# Reading a CDR3-Led Interface: A Nanobody on a Phosphoesterase-Like Domain

The target is a calcineurin-like phosphoesterase domain-containing protein from the fungal family Physalacriaceae, and the binder is a nanobody. Structures and outcomes here are all computed, not measured: every effect described is a model's prediction, and none has been tested at the bench. Residues are numbered sequentially along each chain as shown, not by an antibody numbering scheme.

Target sequence: MADEYIHLATEHGPIHYQLVGVVYFGHSHFTSRYIDPSGTVWFNDGMVQGRRAAHEGHISNLNMLKDPTGKIPDAFIYRWLAA

Starting nanobody: QVQLVESGGGLVQAGGSLRLSCAVSGRTLSSYNMGWFRQAPGKEREFVAGIVPVDGRTYVADSAKGRFTISRDNAKNSVYLQMDSLKPEDTALYYCAATRLKIIGRRFYEPLMDYWGQGTQVTVSS

Computed backbone of the complex, before any changes:
């Protein structure tokens, strides 16, 4: 299960990350999911930004370890949250 | 704000070596995940190698594994790609790219890169 948030303690204070994307791979093809700040997930066939993204629902109701086509995660993408 | 300038490309015989450099200006290198991509004429740009500044973790594409090494020098604010055992199929325009995103996986992805250099040509003759 992918962690929605990552929290690290460092010598310069805490660092927080939020999951914003997952890249999936199978059968020589990539798909992706994007997660907005409210936890809403959008599915995209491929990696091309601005293409038709399909609304899927809230991350709490989805299995992020398999995309809608059965592909498995290749990468988890996090953005840094300012402390 | 952030500018990436590649250098070190050139013509080399098969089996030879080259070292590419990517100088980062405007911001410190430690703030970015850095990667190298390449594009041969008529082909899509593909991932070659990447380095994560926080823990020094590196990623290398399967086609370059064992032959290419990515490294960084924070004092010079630069990233390097050491290319050994070069093959004609390595001929391409090589790009340096950067992103603030934290990527946990096996590679960096072109659409996730925020900044790109203009590229340096590598030509490997047979």
């Amino acid at each position: 299960m992918a962690d929605e948030y990552i929290h690290l303690a460092t010598e310069h204070g805490p660092i927080h990350y939020q999951l914003v994307g997952v890249v999936y791979f199978g059968h020589s093809h990539f798909t992706s999911r994007y997660i907005d700040p409210s936890g809403t997930v959008w599915f995209n066939d491929g990696m091309v930004q601005g293409r038709r993204a399909a609304h899927e629902g809230h991350i709490s109701n989805l299995n992020m370890l398999k995309d809608p086509t059965g592909k498995i995660p290749d990468a988890f993408i996090y953005r840094w949250l300012a402390a | 704000q952030v500018q990436l300038v590649e250098s070190g490309g050139g013509l080399v015989q098969a089996g030879g070596s080259l070292r590419l450099s990517c100088a980062v200006s405007g911001r410190t290198l430690s703030s970015y995940n850095m990667g190298w991509f390449r594009q041969a004429p008529g082909k899509e740009r593909e991932f070659v190698a990447g380095i994560v500044p926080v823990d020094g973790r590196t990623y290398v594409a399967d086609s370059a594994k064992g032959r290419f090494t990515i490294s960084r020098d924070n004092a010079k604010n630069s990233v390097y790609l050491q290319m050994d055992s070069l093959k004609p199929e390595d001929t391409a325009l090589y790009y340096c790219a950067a992103t603030r995103l934290k990527i946990i996986g096996r590679r960096f992805y072109e659409p996730l890169m925020d900044y790109w250099g203009q590229g340096t040509q590598v030509t490997v003759s047979s």

In the predicted complex, the starting design leans on its third loop, CDR3. Two backbone-to-backbone hydrogen bonds anchor it to a target strand, from the binder's Lys102 to the target's Tyr78 and from the binder's Ile104 to the target's Phe76. Around them, the binder's Leu101, Ile103 and Leu112 all pack on the target's Ile77, and Leu101 also reaches the target's Arg79. Lys102 lies along the target's Tyr17 and Tyr78. Further along the loop, the binder's Arg106 forms a salt bridge with the target's Asp74, and Arg107 rests on the target's Phe30. The binder's Tyr109 packs among the target's Val23, Phe30 and Ala75 while hydrogen bonding to Asp74, and the binder's Pro111 touches the target's Met47. The target surface is thus largely greasy and aromatic, with one prominent acid.

## 1. Leu101Pro

The first variant carries the substitution Leu101Pro in CDR3. The leucine packs on the target's Ile77 and Arg79, next to the residue whose backbone bonds to Tyr78.

If the binder takes on Leu101Pro, its engagement with the target will likely be impaired, and the starting design remains the running best. The model no longer settles on a reliable placement, so no new contacts can be read. Proline is rigid and has no backbone hydrogen to donate, which may disturb a loop that relies on backbone pairing.

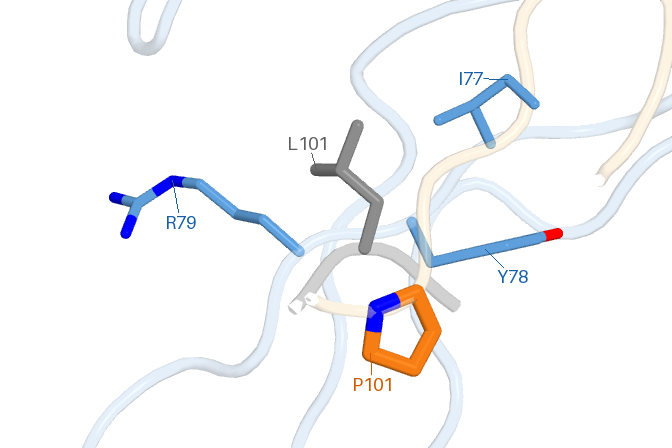
Close-up of Leu101Pro, the variant laid onto the earlier design's pose, with the old side chain in gray, the new one in orange and the target's Ile77, Tyr78 and Arg79 in blue. The close-ups each come from a single predicted structure, whose polar contacts are dashed; some don't hold up in repeat predictions, and the text doesn't count them.

## 2. Tyr109Val

This variant replaces Tyr109, which packs on the target's Val23, Phe30 and Ala75 and hydrogen bonds to Asp74, with valine.

Following Tyr109Val, the complex with the target is predicted to be less stable, and the running best is unchanged. Again the model gives no dependable pose. Valine is greasy but small and cannot hydrogen bond through its side chain, so it probably gives up both the aromatic surface and the polar link to Asp74.

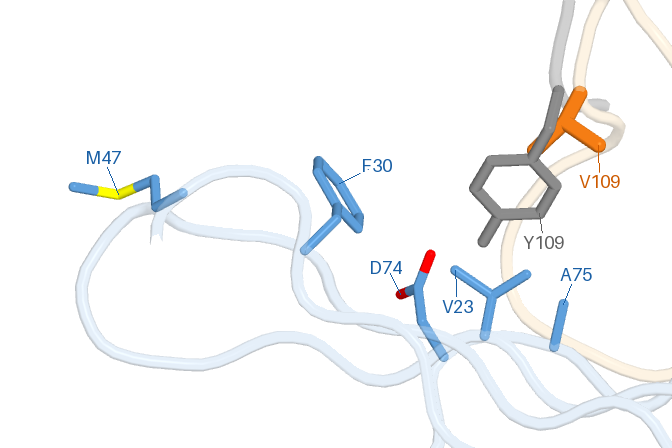
Close-up of Tyr109Val, with the target's Val23, Phe30, Met47, Asp74 and Ala75 drawn.

## 3. Leu101Val

Position 101 returns, now with valine in place of the leucine that touches the target's Ile77 and Arg79.

If Leu101Val is introduced, the predicted verdict for binding will be impairment; the starting design still stands. The placement of the complex becomes uncertain. Valine keeps the greasy character but is one carbon shorter, so a loss of reach toward the target is a plausible cause.

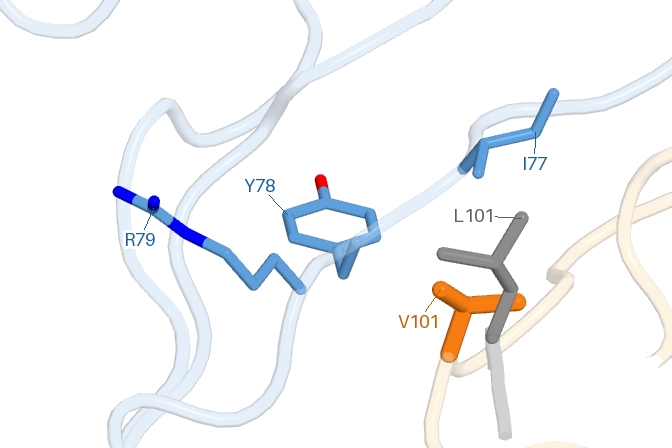
Close-up of Leu101Val, with the target's Ile77, Tyr78 and Arg79 drawn.

## 4. Glu110Ala

Here the substitution is Glu110Ala, late in CDR3. The glutamate has no steady contact with the target.

Carrying Glu110Ala, the binder is, in relation to the running best, predicted to be improved in binding, and it becomes the new running best. Alanine touches nothing either; the gains appear nearby. The binder's Arg106 adds a backbone-to-backbone hydrogen bond and packing with the target's Asp74, and Arg107 forms a salt bridge with that same acid. Removing a negative charge from the loop may leave its arginines freer to serve Asp74.

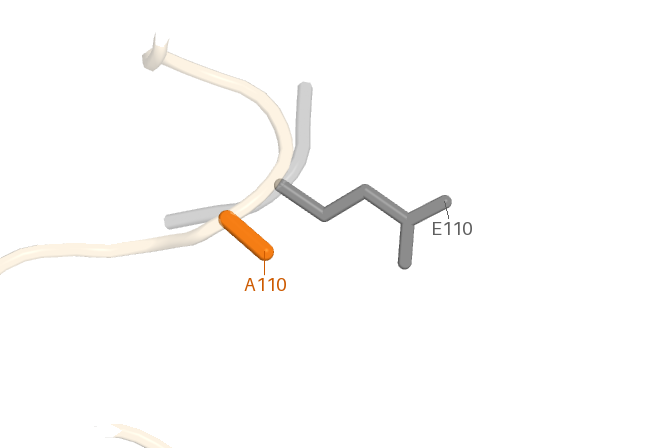
Close-up of Glu110Ala, where no target residue is close enough to be drawn.

## 5. Tyr109Trp

In the running best, Tyr109 packs on the target's Val23, Phe30, Met47, Asp74 and Ala75 and keeps its hydrogen bond to Asp74. This variant exchanges it for tryptophan, a larger aromatic.

With Tyr109Trp, the binder's engagement with the target will likely be severely impaired, so the Glu110Ala design is kept. No trustworthy pose emerges. Tryptophan retains aromaticity, so its extra bulk is the likelier problem, perhaps along with the loss of tyrosine's hydroxyl.

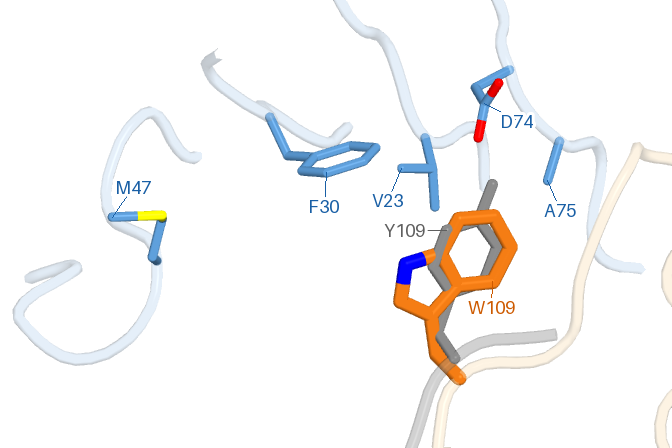
Close-up of Tyr109Trp, with the target's Val23, Phe30, Met47, Asp74 and Ala75 drawn.

## 6. Gly105Asp

Gly105 sits in mid-loop and only grazes the target's Asp74 and Ala75. The substitution gives it an acidic side chain.

Following Gly105Asp, the complex is predicted to be far less stable, and the running best holds. The modelled interface loses its definition. Two causes are possible: a side chain where there was none, and a negative charge close to the target's own Asp74.

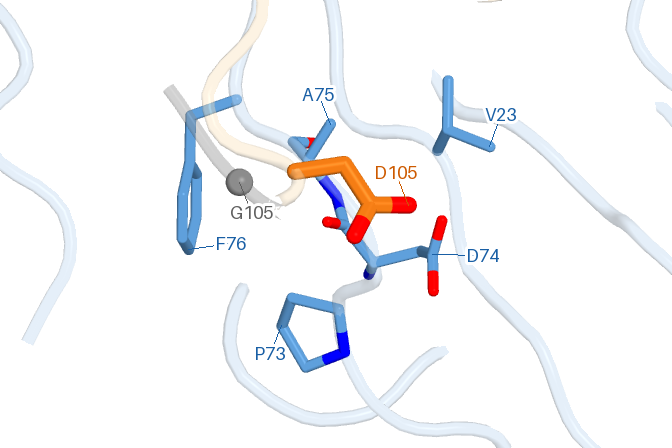
Close-up of Gly105Asp, the variant laid onto the earlier design's pose, with the target's Val23, Pro73, Asp74, Ala75 and Phe76 drawn.

## 7. Leu101His

The leucine against the target's Ile77 and Arg79 now gives way to histidine, which is polar and aromatic.

If Leu101His is introduced, the predicted verdict for binding will be marked impairment, leaving the running best in place. The model cannot commit to a position for this variant. A polar ring is a poor substitute for a greasy chain beside Ile77, and any positive charge on it would sit badly near the target's Arg79.

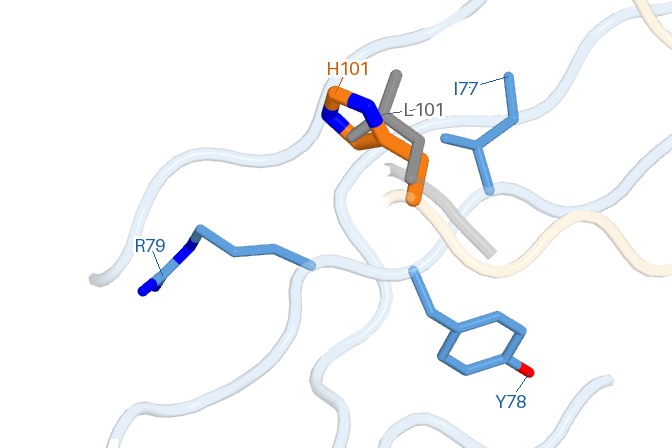
Close-up of Leu101His, with the target's Ile77, Tyr78 and Arg79 drawn.

## 8. Arg100Glu

Arg100, near the start of CDR3, has no steady contact with the target. This substitution reverses its charge.

Carrying Arg100Glu, the binder is, in relation to the running best, predicted to be improved in binding, and the change is carried forward along with Glu110Ala. The glutamate makes no steady contact either, so the contacts do not explain the gain. A longer-range effect of charge, with the target's Arg79 in the neighborhood, is possible but unproven.

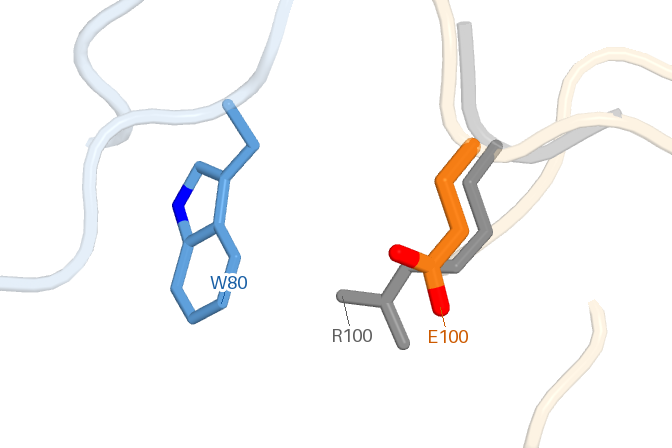
Close-up of Arg100Glu, with the target's Trp80 drawn.

## 9. Arg107Val

Arg107 packs on the target's Phe30 and forms a salt bridge with Asp74. The substitution puts valine there.

If the binder takes on Arg107Val, its engagement with the target will likely be greatly impaired, and the running best stays as it was. The predicted pose is no longer reliable. Valine could still offer a greasy surface to Phe30, but it has no charge with which to answer Asp74, which is probably the heavier loss.

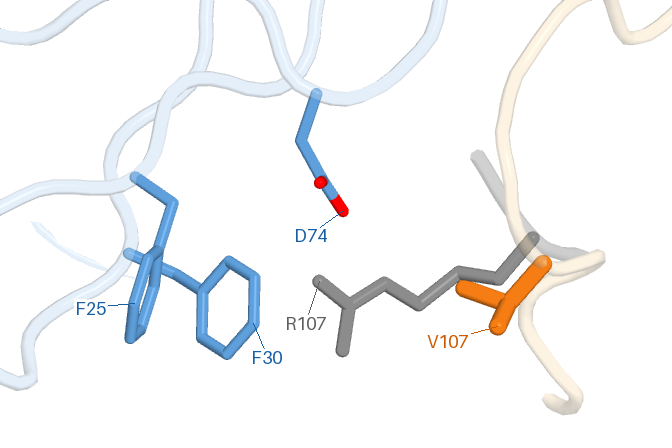
Close-up of Arg107Val, with the target's Phe25, Phe30 and Asp74 drawn.

## 10. Gly105Met

Gly105, lightly brushing the target's Asp74 and Ala75, is replaced by methionine, a long, flexible and uncharged residue.

Following Gly105Met, the complex is predicted to be much less stable, so the running best is retained. As with aspartate, no clear pose remains. Since methionine carries no charge, repulsion from Asp74 cannot be the whole story at this position; a simple lack of room for a side chain, or a need for glycine's flexibility, fits both variants.

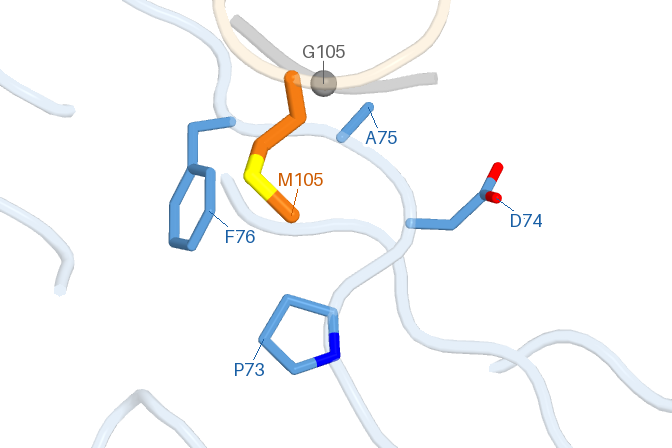
Close-up of Gly105Met, with the target's Pro73, Asp74, Ala75 and Phe76 drawn.

## 11. Thr99Leu

Thr99 lies at the beginning of CDR3 without a steady target contact. The variant makes it leucine.

If Thr99Leu is introduced, the predicted verdict for binding will be impairment, and the running best is unaltered. Leucine gains no steady contact, and nothing else at the interface accounts for the result. An effect on the loop's own shape is conceivable, but the contacts do not show one.

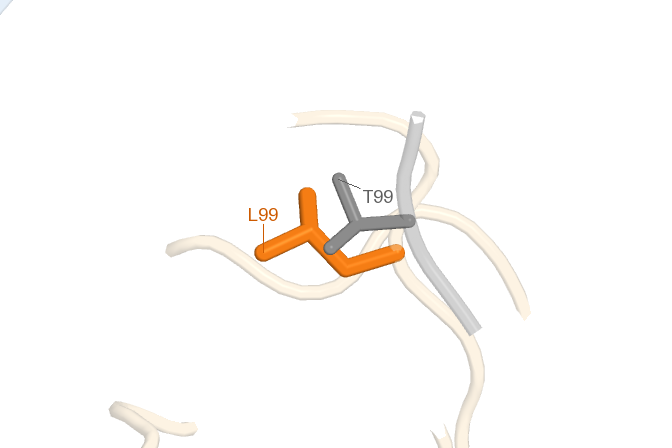
Close-up of Thr99Leu, where no target residue is close enough to be drawn.

## 12. Lys102Arg

Lys102 packs on the target's Tyr17, while its backbone bonds to the backbone of Tyr78. Arginine takes its place.

Carrying Lys102Arg, the binder is, in relation to the running best, predicted to be essentially unchanged in binding; the lysine version is kept. Arginine reproduces the packing on Tyr17 and the backbone bond alike. One long, positively charged chain has replaced another, so a neutral result is unsurprising.

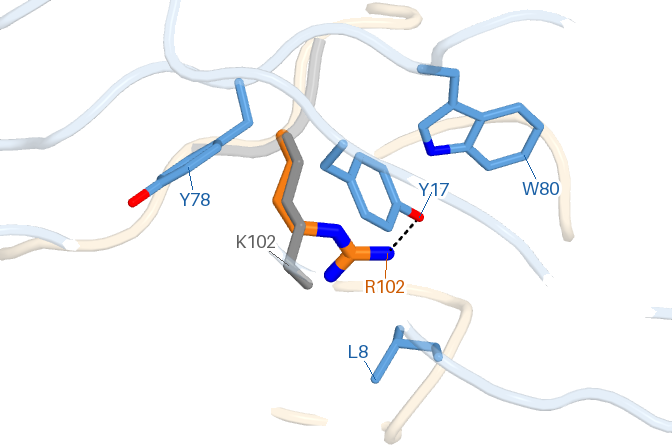
Close-up of Lys102Arg, with the target's Leu8, Tyr17, Tyr78 and Trp80 drawn.

## 13. Gly105Leu

The glycine beside the target's Asp74 and Ala75 is tested once more, this time with leucine, which is branched and greasy.

With Gly105Leu, engagement with the target will likely be heavily impaired, and the running best survives. The model again finds no firm arrangement. Acidic, flexible and branched side chains now share the same predicted fate here, which favors the view that any sizable side chain is unwelcome.

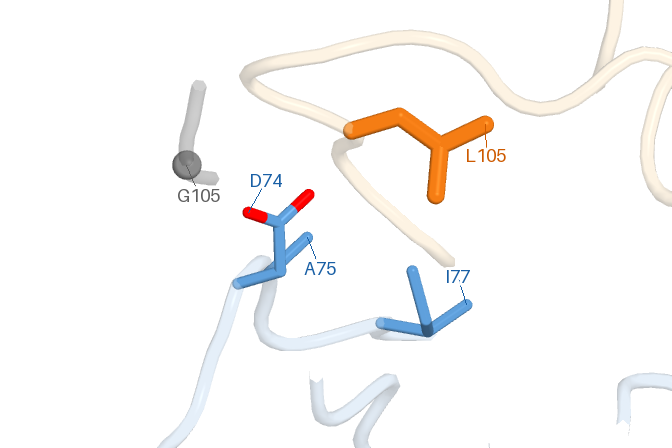
Close-up of Gly105Leu, the variant laid onto the earlier design's pose, with the target's Asp74, Ala75 and Ile77 drawn.

## 14. Leu101Ile

Leu101, still packed on the target's Ile77 and Arg79, is exchanged for isoleucine, which has the same atoms in a different branching pattern.

Following Leu101Ile, the complex is predicted to be far less stable, and leucine is kept. This time the contacts can be read: isoleucine still packs on Ile77 but loses Arg79. With size and greasiness equal, the shape of the side chain is the likely difference.

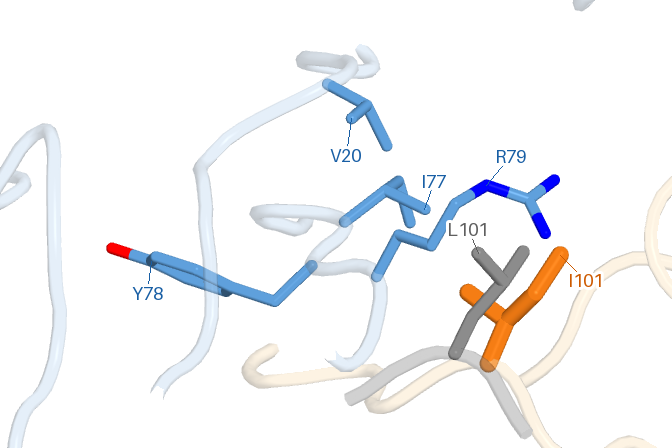
Close-up of Leu101Ile, with the target's Val20, Ile77, Tyr78 and Arg79 drawn.

## 15. Tyr109His

Tyr109 packs on the target's Val23, Phe30, Met47 and Ala75 and hydrogen bonds to Asp74. Histidine offers a smaller ring that is still able to hydrogen bond.

If Tyr109His is introduced, the predicted verdict for binding will be impairment, and the running best remains. Histidine keeps Val23, Phe30, Met47 and the bond to Asp74, but drops Ala75. Elsewhere the binder's Lys102 picks up the target's Ile6, while Ile103 lets go of Ile77. The smaller, more polar ring probably fills this greasy site less well.

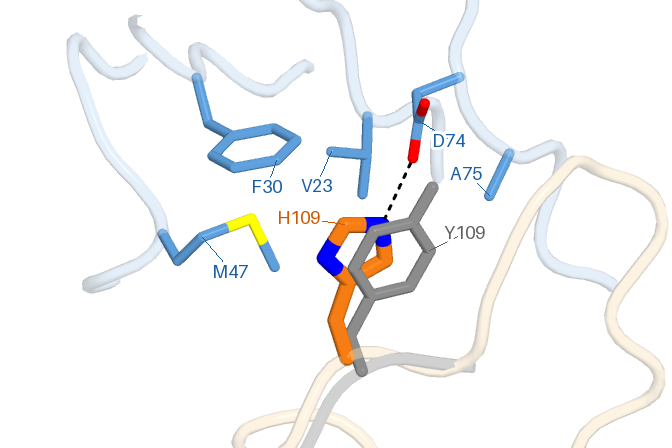
Close-up of Tyr109His, with the target's Val23, Phe30, Met47, Asp74 and Ala75 drawn.

## 16. Lys102Leu

Position 102 is revisited. Its lysine packs on the target's Tyr17 and bonds through its backbone to Tyr78; the substitution brings in leucine, trading charge for a compact greasy chain.

Carrying Lys102Leu, the binder is, in relation to the running best, predicted to be greatly improved in binding, and it becomes the new running best. Leucine holds Tyr17, adds packing on Tyr78 and preserves the backbone bond. The binder's Val54, in CDR2, now packs on the target's Leu8 and Tyr17. A greasy side chain likely suits this aromatic, aliphatic patch better than a charged one.

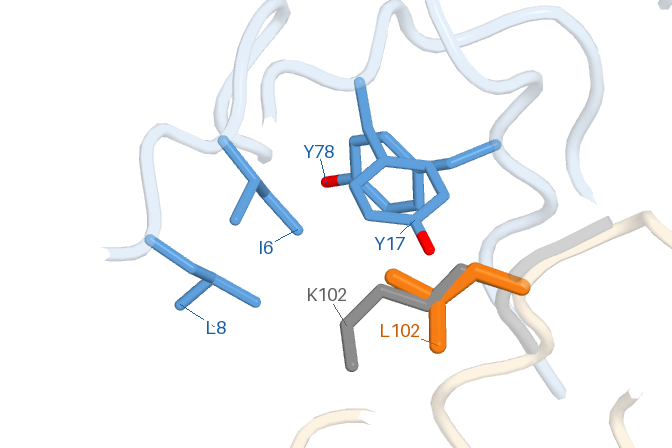
Close-up of Lys102Leu, with the target's Ile6, Leu8, Tyr17 and Tyr78 drawn.

## 17. Leu102Phe

The new Leu102, packed on the target's Tyr17 and Tyr78, is replaced by phenylalanine, which is larger and aromatic.

If the binder takes on Leu102Phe, its engagement with the target will likely be impaired, so leucine stays. Yet phenylalanine touches more: Ile6 and Leu8 as well as Tyr17 and Tyr78, with the backbone bond intact. The one recorded loss is the binder's Arg106 packing on Asp74. The bulkier ring may shift the loop slightly, though the contacts alone do not settle the matter.

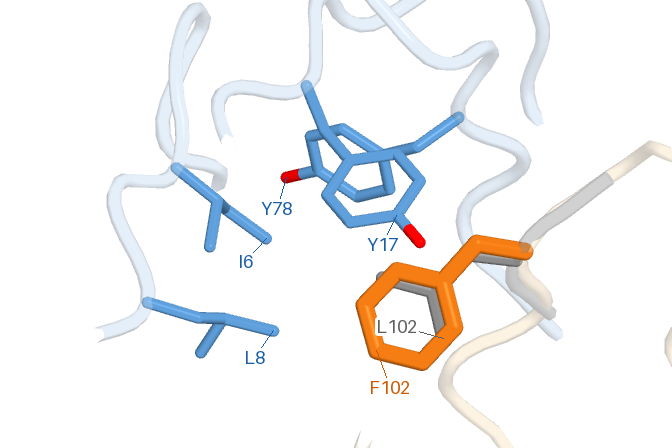
Close-up of Leu102Phe, with the target's Ile6, Leu8, Tyr17 and Tyr78 drawn.

## 18. Tyr109Asn

Asparagine now replaces Tyr109, which still packs on the target's Val23, Phe30, Met47 and Ala75 and hydrogen bonds to Asp74.

Following Tyr109Asn, the complex is predicted to be far less stable, and the running best is not displaced. Asparagine only skims Val23 and Ala75, and the bond to Asp74 is gone. Contacts also vanish elsewhere: the binder's Val54 with Tyr17, Ile103 with Ile77, and Pro111 with the target's Val48. A short polar side chain cannot cover the greasy surface that tyrosine covers, which is the probable root of the decline.

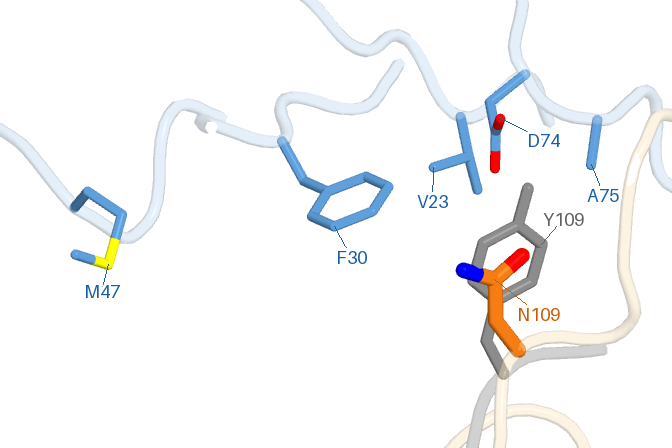
Close-up of Tyr109Asn, with the target's Val23, Phe30, Met47, Asp74 and Ala75 drawn.

## The design that stands

The overall best is the variant carrying Arg100Glu, Lys102Leu and Glu110Ala, predicted to bind far better than the starting design.

Final nanobody: QVQLVESGGGLVQAGGSLRLSCAVSGRTLSSYNMGWFRQAPGKEREFVAGIVPVDGRTYVADSAKGRFTISRDNAKNSVYLQMDSLKPEDTALYYCAATELLIIGRRFYAPLMDYWGQGTQVTVSS

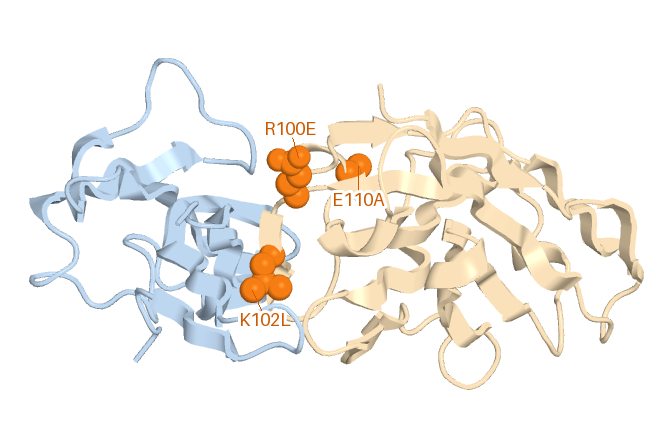
The whole final complex, with the target in pale blue, the binder in pale orange and the side chains that differ from the start shown as orange spheres.

## What this target wants from a binder

The predictions favor a CDR3 that pairs by backbone with the target's Phe76 and Tyr78 and places a well-shaped side chain at each point around that pairing.

At binder position 101, against the target's Ile77 and Arg79, they favor leucine specifically: proline, valine, histidine and isoleucine all fare worse, so greasiness alone is not enough. At 102, facing Tyr17 and Tyr78, leucine is preferred. Lysine and arginine are interchangeable but weaker in prediction, and phenylalanine falls short of leucine despite touching more, a reminder that more contact need not mean a better complex.

Position 105 is best left as glycine, since aspartate, methionine and leucine are all strongly disfavored. At 107, arginine can meet both Phe30 and Asp74; valine, the only alternative tried, does badly. At 109, tyrosine combines a ring of the right size with a hydrogen bond to Asp74. Valine and asparagine lack the ring, tryptophan appears too large, and histidine keeps the bond yet still loses ground.

Away from direct contact, the evidence is thinner, with one substitution tried at each position. Alanine is favored over glutamate at 110, perhaps because it leaves the arginines to Asp74. Glutamate is favored over arginine at 100, and threonine over leucine at 99, for reasons the contacts do not reveal. The binder's Ile103, Ile104, Arg106, Pro111 and Leu112 also line the predicted interface, but none was varied, so how much each matters remains open.